# Side-chain swaps in a minibinder against a DUF3788 protein

## Sequences and site

Target, a DUF3788 domain-containing protein from Anaerorhabdus furcosa: MWNKEDSKQEPSLIDYSEHVRNRNWDKFIEYMMDEYHIKPKFEFSKCCPYGWNISFKKSSRALCRCYPLDGYFIVLVVIGKKEKERFESTLNSFSPYMQELARSTNEGMGQKWLMIEVEDESILADVKQCIKIRNEN

Starting minibinder, 67 residues: QPPHRGTRAERILAWMLMMADILMDQKEALEQNGDGDGESRKELREMEKWVDDLMDEARKFRKRHQQ

This is the structural model for those sequences.
Amino acid sequence: MWNKEDSKQEPSLIDYSEHVRNRNWDKFIEYMMDEYHIKPKFEFSKCCPYGWNISFKKSSRALCRCYPLDGYFIVLVVIGKKEKERFESTLNSFSPYMQELARSTNEGMGQKWLMIEVEDESILADVKQCIKIRNEN
Amino acid sequence: QPPHRGTRAERILAWMLMMADILMDQKEALEQNGDGDGESRKELREMEKWVDDLMDEARKFRKRHQQ
């Protein structure tokens, strides 16, 4: 059995999927590979030991980072200086969850770090929209 | 019903640790792609301080909420 907190055993995509046990995780991983042609990069946290996660990077720039949890997952998307105006101008098109998350998330270094909790498909649409904004500079 | 959410304290701590991951990612990208000029080095120093401060806050928060 794979242990998410064991840095010595690199996971497979199946290990992540079985840990999360949520079809939306599988849908999201497949979406990122198909839409952006990016291989998932399996990483173990360098800042603190809380385990394996997945990053999707394009041209050295992180589009998102995914944290597998029990029955849901977190997708972290950075809204930086370049993305701020577009994100804010389209905020009304996001779900009420995302609008509240954006309001309650403080900026650091001019960036907003959206830690999006994904459990059902309605929030997955929010994640995809954030990543589109992130990818378009 | 969602299976697990964790307590509010656990969620806040996870947020701090995830922010630290992203800051380290950005720091590494800047180190690899920066021009090596004074502005790039200043930005790296600011990011290092942010990571240190964040890790200190996470340790303090964990200590307060592990009882």

The site spanned target strands carrying Arg65, Tyr67, Trp113, Met115 and Glu117, along with loops at Ser45–Tyr50 and Gly108–Gln111. Binder helix 1 supplied most of the starting contacts, and helix 2 added Trp50 and Met55. All structures and effects on binding were computational judgments from predicted complexes, and none was measured. Each round was built on the best design so far, called the working design.

## The surface around target Trp113 and Met109

Relative to the starting design, M19K with W50F in round 1 made the predicted interaction much stronger. Binder Lys19 lay against target Trp113 and Met115, as methionine had, and binder Phe50 kept tryptophan's contacts with target Gly108, Met109 and Trp113. Lysine can pack with its hydrocarbon stem while leaving its charge in water, and the smaller ring may have fitted more easily, though neither swap was tested alone. Both were carried forward.

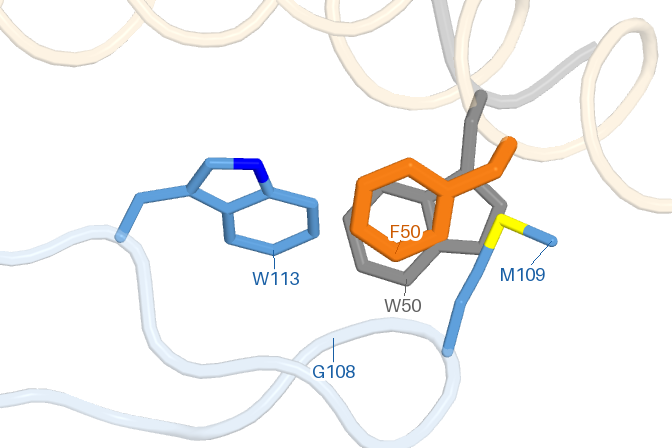
W50F beside target Gly108, Met109 and Trp113, with the old side chain gray, the new one orange and target residues blue. In every panel, a dashed line is a polar contact in that particular model; a bond that most other predictions lack is treated as absent in the text.

With H4N and M47E in round 2, the binder was predicted to bind more loosely. Binder His4 had grazed target Asp70 and Tyr72, whereas asparagine found no lasting partner. Binder Glu47 still met target Met109, but a carboxylate probably suited that greasy neighbor less than methionine had. The pair was dropped.

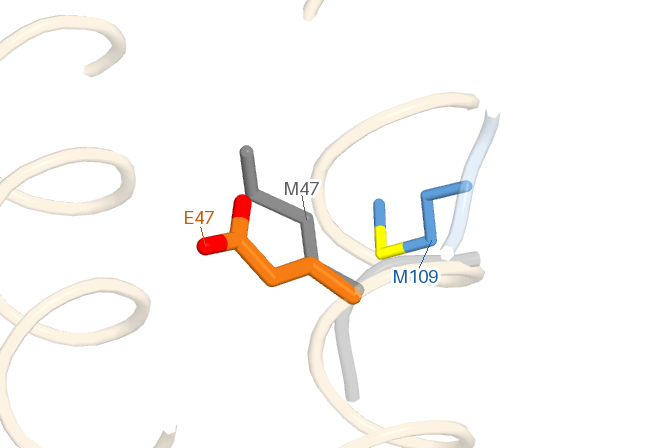
M47E next to target Met109.

Round 3's K19W and F50H variant was a far weaker predicted binder than the working design. Binder Trp19 touched target Trp113 but not Met115, and the smaller, more polar His50 retained only target Met109. Binder Arg5 and Arg11 also lost their salt bridges to target Glu117. New contacts elsewhere, including a hydrogen bond from binder Gln32 to target Ser60, evidently did not compensate.

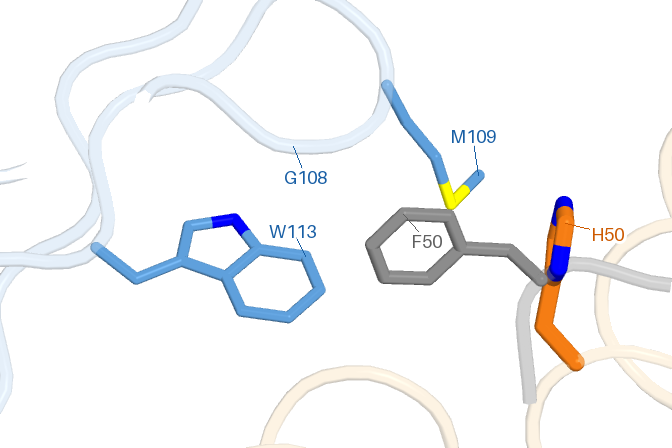
F50H with target Gly108, Met109 and Trp113.

## Helix 1 along the target's Cys47–Tyr50 loop

In round 4, A14R and L17A gave poorer modelled recognition of the target. Binder Ala14 had rested on target Pro49 and Tyr50, while arginine hydrogen-bonded to Tyr50 and paired with target Glu117. Shortening binder Leu17 gave up target Cys48. The pose shifted and binder Arg11 lost Glu117, suggesting that the new salt bridge came at the expense of the existing fit.

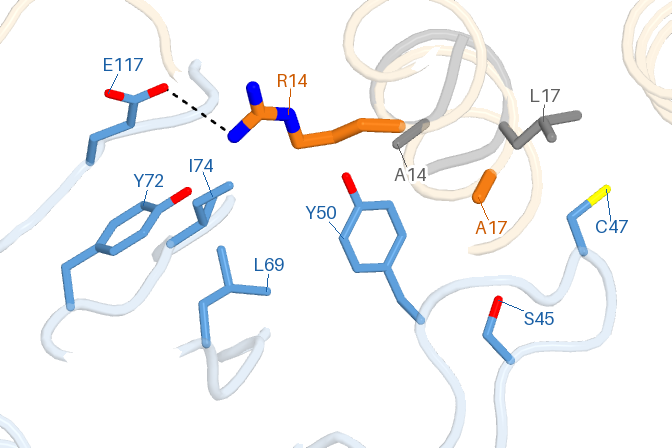
A14R and L17A among target Ser45, Cys47, Tyr50, Ile74 and Glu117.

A14L and D25G made the round 5 design a much poorer predicted binder, with no reliable placement on the target. Leucine may have crowded the space binder Ala14 occupied beside target Pro49 and Tyr50. Glycine removed binder Asp25's means of pairing with target Lys57 and Arg65, and it also tends to destabilize helices.

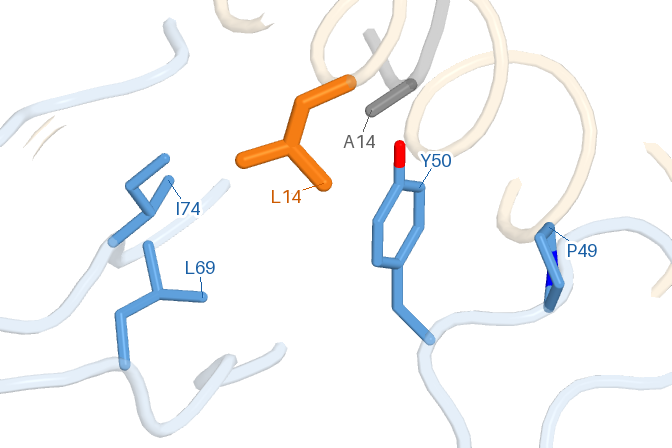
A14L near target Pro49, Tyr50, Leu69 and Ile74.

In round 6, L17F and L23M left the computed interaction about as strong as before. Binder Phe17 covered target Cys47 and Cys48 as leucine had, and binder Met23 added target Met109 to its Trp113 contact. Binder Trp15 and Met18 meanwhile lost touch with target Glu117 and Cys48, respectively. The larger or longer hydrophobes seemed tolerated, but the working design stayed unchanged.

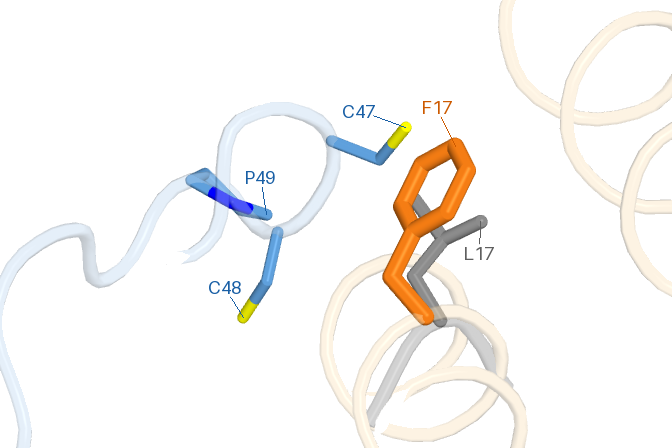
L17F against target Cys47, Cys48 and Pro49.

Once W15I and M18I were introduced in round 7, the binder was expected to bind more tightly. Binder Ile15 kept target Met115 and released Glu117. Binder Ile18 held target Cys48, Tyr50, Tyr67 and Met115, without methionine's reach to Ile74 and Leu76. Binder Asp21 traded its hydrogen bond with target Ser45 for bonding to the Cys48 backbone and contact with Lys46 and Cys47. The more compact side chains may have let the helix settle against this loop, and both were kept.

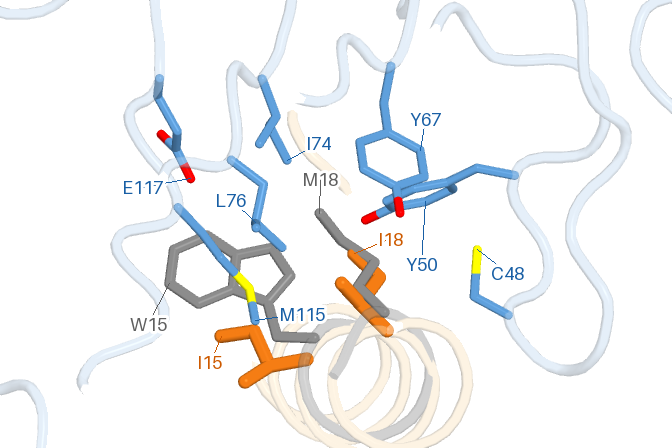
M18I and W15I with target Cys48, Tyr50, Tyr67, Met115 and Glu117.

## Charged residues around the hydrophobic center

The K19M and E46Y variant of round 8 was predicted to be a much weaker binder. Restored to methionine, binder residue 19 touched target Gly108 and Trp113 but left Met115. Binder Tyr46 packed on target Met109, which glutamate had only brushed, yet the links from binder Arg11 to target Glu117 and binder Gln26 to target Gln111 disappeared. This agreed with round 1 in favoring Lys19, although the tyrosine could also have been responsible.

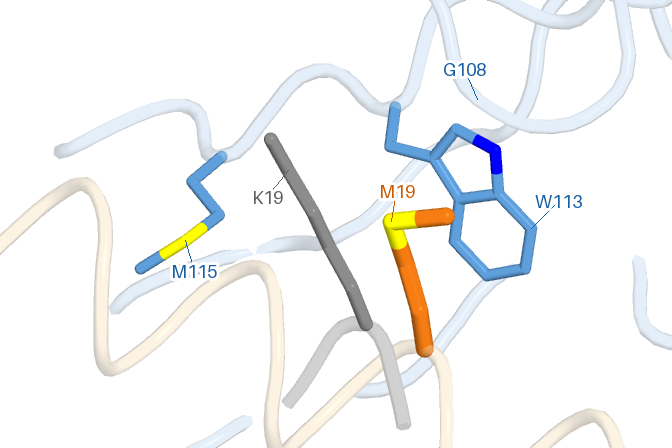
K19M beside target Gly108, Trp113 and Met115.

Modelled recognition was poorer with L17I and D21E in round 9. Binder Ile17 preserved leucine's contacts with target Cys47 and Cys48. Binder Glu21, however, bonded to target Ser45 in place of the Cys47 and Cys48 backbone, and binder Asp25 lost its salt bridge to target Lys46. Aspartate's shorter reach probably matched the loop backbone better.

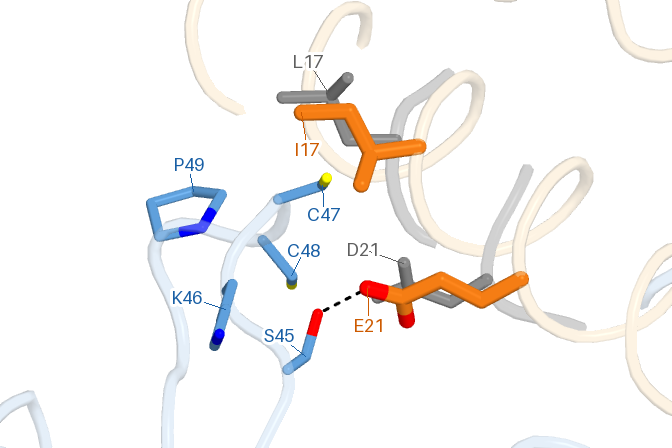
D21E and L17I along the target loop from Ser45 to Pro49.

Round 10 combined P2S and D25E, which made the design a far poorer predicted binder. Neither proline nor serine at binder position 2 engaged the target consistently. Binder Glu25 remained near the like-charged target Glu43 and kept Arg65, but switched from Lys46 to Lys57. Binder Asp21 lost its hydrogen bond to the target Cys47 backbone, so the extra methylene may have disturbed the neighboring polar network.

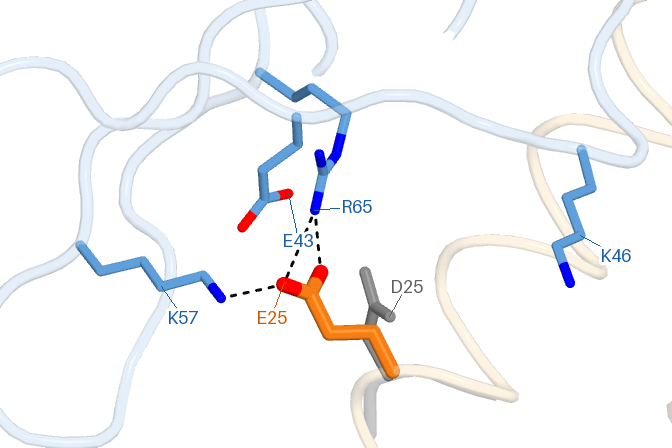
D25E among target Glu43, Lys46, Lys57 and Arg65.

In round 11, P3I and R11A greatly weakened the predicted interaction, leaving the binder's position uncertain. Binder Pro3 had leaned on target Gly71, and binder Arg11 had paired with target Glu117. Loss of that charge pair was a plausible cause, as was loss of proline's rigidity.

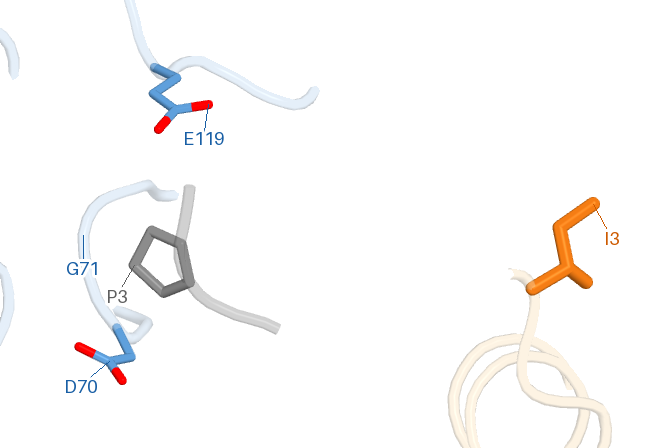
P3I laid onto the earlier design's pose, near target Asp70, Gly71 and Glu119.

## Helix 2 and the target's Gly108–Met109 loop

With E46W and F50N in round 12, the binder was expected to bind far more loosely, and no dependable complex emerged. Binder Phe50 had covered target Gly108 and Met109, a patch that small, polar asparagine would shield poorly. Tryptophan added bulk where binder Glu46 had scarcely reached Met109.

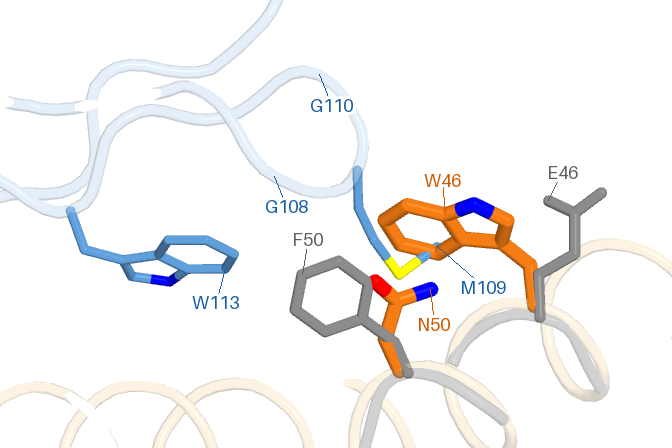
F50N and E46W laid onto the earlier design's pose, with target Gly108, Met109, Gly110 and Trp113.

The K19W and M47K variant of round 13 was a much weaker computed binder and could not be placed with confidence. A bulky ring replaced binder Lys19 against target Trp113 and Met115, and a charge replaced binder Met47 beside target Met109. Both changes echoed earlier setbacks, in rounds 3 and 2 respectively.

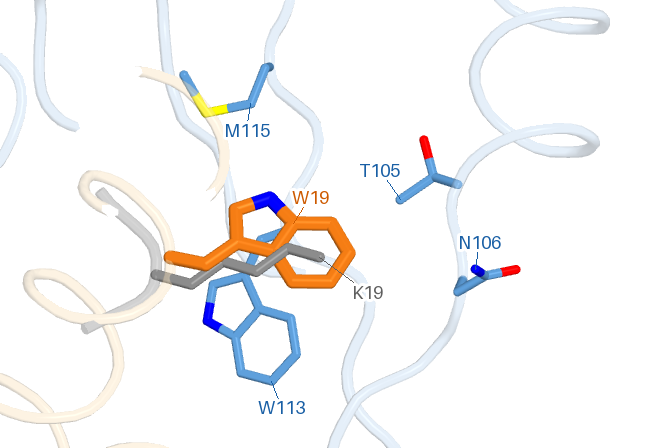
K19W near target Thr105, Asn106, Trp113 and Met115.

Predicted recognition was far poorer with M47D and F50Y in round 14, again without a trustworthy pose. Aspartate put a charge where binder Met47 had met target Met109. Tyrosine added only a hydroxyl to the binder ring over target Gly108 and Met109, and its share of the loss could not be separated.

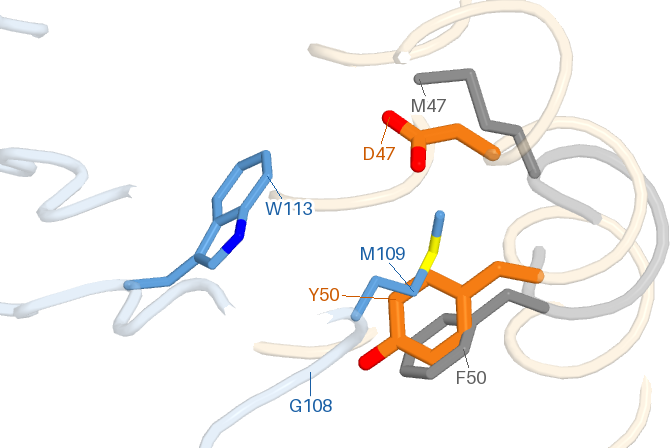
F50Y and M47D beside target Gly108, Met109 and Trp113.

## The binder's N-terminal loop and helix 1

R5E and D25N made the round 15 design a much poorer predicted binder, with no settled binding mode. Binder Arg5 had rested on target Tyr72 and paired with Glu117 and Glu119, which would be expected to repel glutamate. Asparagine removed the charge that binder Asp25 offered to target Lys46 and Arg65.

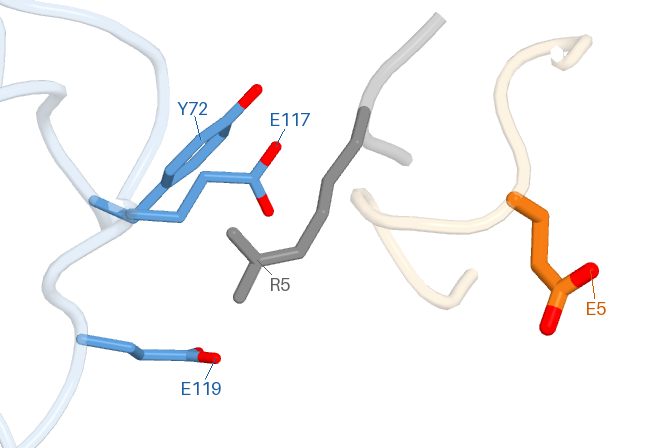
R5E laid onto the earlier design's pose, with target Tyr72, Glu117 and Glu119.

In round 16, I18L and F50V made the computed interaction much weaker, and the pose was unresolved. Leucine moved the branch point of binder Ile18, which had nestled among target Cys48, Tyr50, Tyr67 and Met115. Valine was probably too short to replace binder Phe50 over target Gly108 and Met109, so the loss did not necessarily implicate leucine.

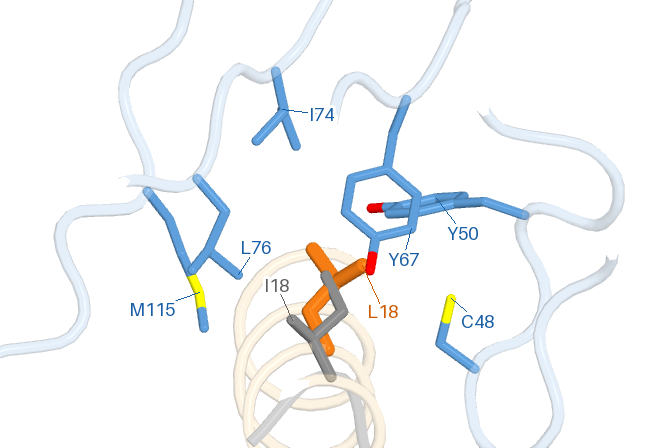
I18L among target Cys48, Tyr50, Tyr67, Ile74, Leu76 and Met115.

Once I15E and L23V were made in round 17, the binder was predicted to bind more tightly. Binder Glu15 still touched target Met115, showing that a charged residue could sit there. Binder Val23 met target Met109 as well as the Trp113 that leucine had contacted. Methionine had reached the same pair in round 6 with no net benefit, so the contacts alone did not explain the gain. Both swaps were carried forward.

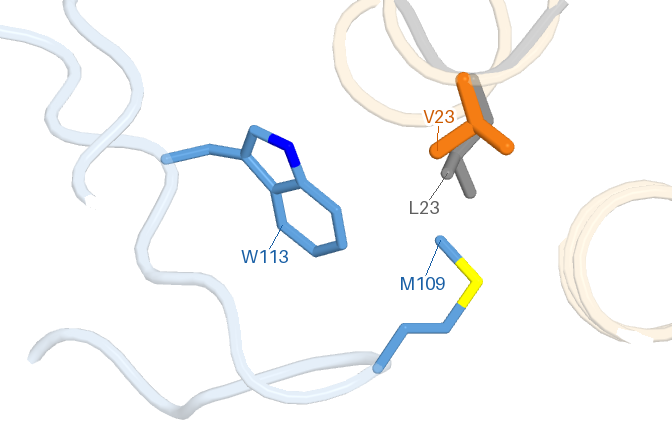
L23V with target Met109 and Trp113.

Round 18's P3A and A14L variant was a weaker predicted binder than the working design. Neither residue at binder position 3 had a stable target contact. Binder Leu14 kept target Tyr50 but lost Pro49, as arginine had, suggesting that larger side chains sat poorly there. Neither swap was retained.

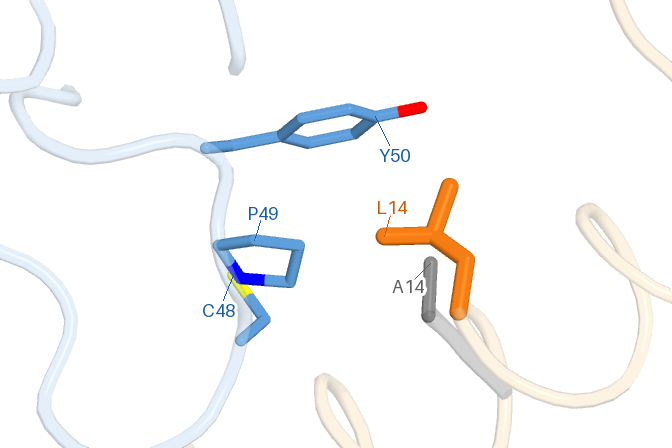
A14L beside target Cys48, Pro49 and Tyr50.

## The resulting complex

The best design came from round 17 and differed from the start by W15E, M18I, M19K, L23V and W50F. Its interface was modelled with confidence, and its predicted binding was much stronger than that of the starting design.

Final sequence: QPPHRGTRAERILAEMLIKADIVMDQKEALEQNGDGDGESRKELREMEKFVDDLMDEARKFRKRHQQ

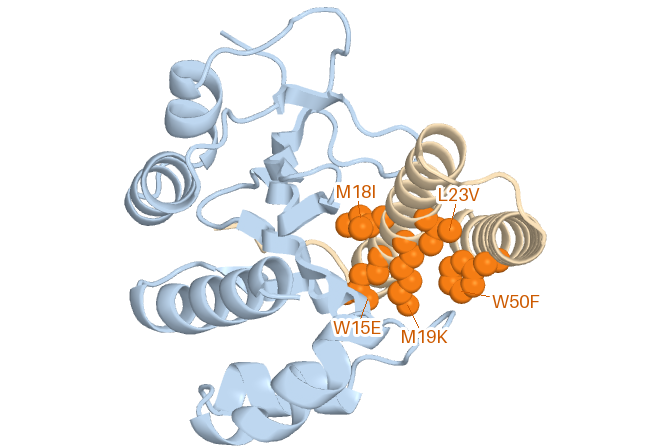
The whole final complex, with the target pale blue, the binder pale orange and the side chains that differ from the start as orange spheres.

## What this target wants from a binder

The predictions favored a compact, largely hydrophobic face on binder helix 1: small Ala14 against target Pro49 and Tyr50, Leu17 on Cys47 and Cys48, Ile18 among Tyr50, Tyr67 and Met115, and Ile22 on Leu76. Over target Trp113 and Met109, they favored binder Lys19, Val23 and the nonpolar ring of Phe50, with Met47 nearby. Binder position 15 accepted glutamate and did not need a large ring.

Around this center, the preferred designs placed binder Arg5 and Arg11 by target Glu117, with Arg5 also reaching Glu119. They used short acids at binder positions 21 and 25, Asp21 for the target Cys47–Cys48 backbone and Asp25 for Lys46 and Arg65.

The predictions argued against bulk at binder positions 14 and 46, tryptophan at 19, charge at 47, small or polar residues at 50, longer acids at 21 or 25, and removal of the charges at 5, 11 or 25. Because swaps always came in pairs, these preferences remained inferences, best supported where several variants agreed, as at positions 14, 19, 25, 47 and 50.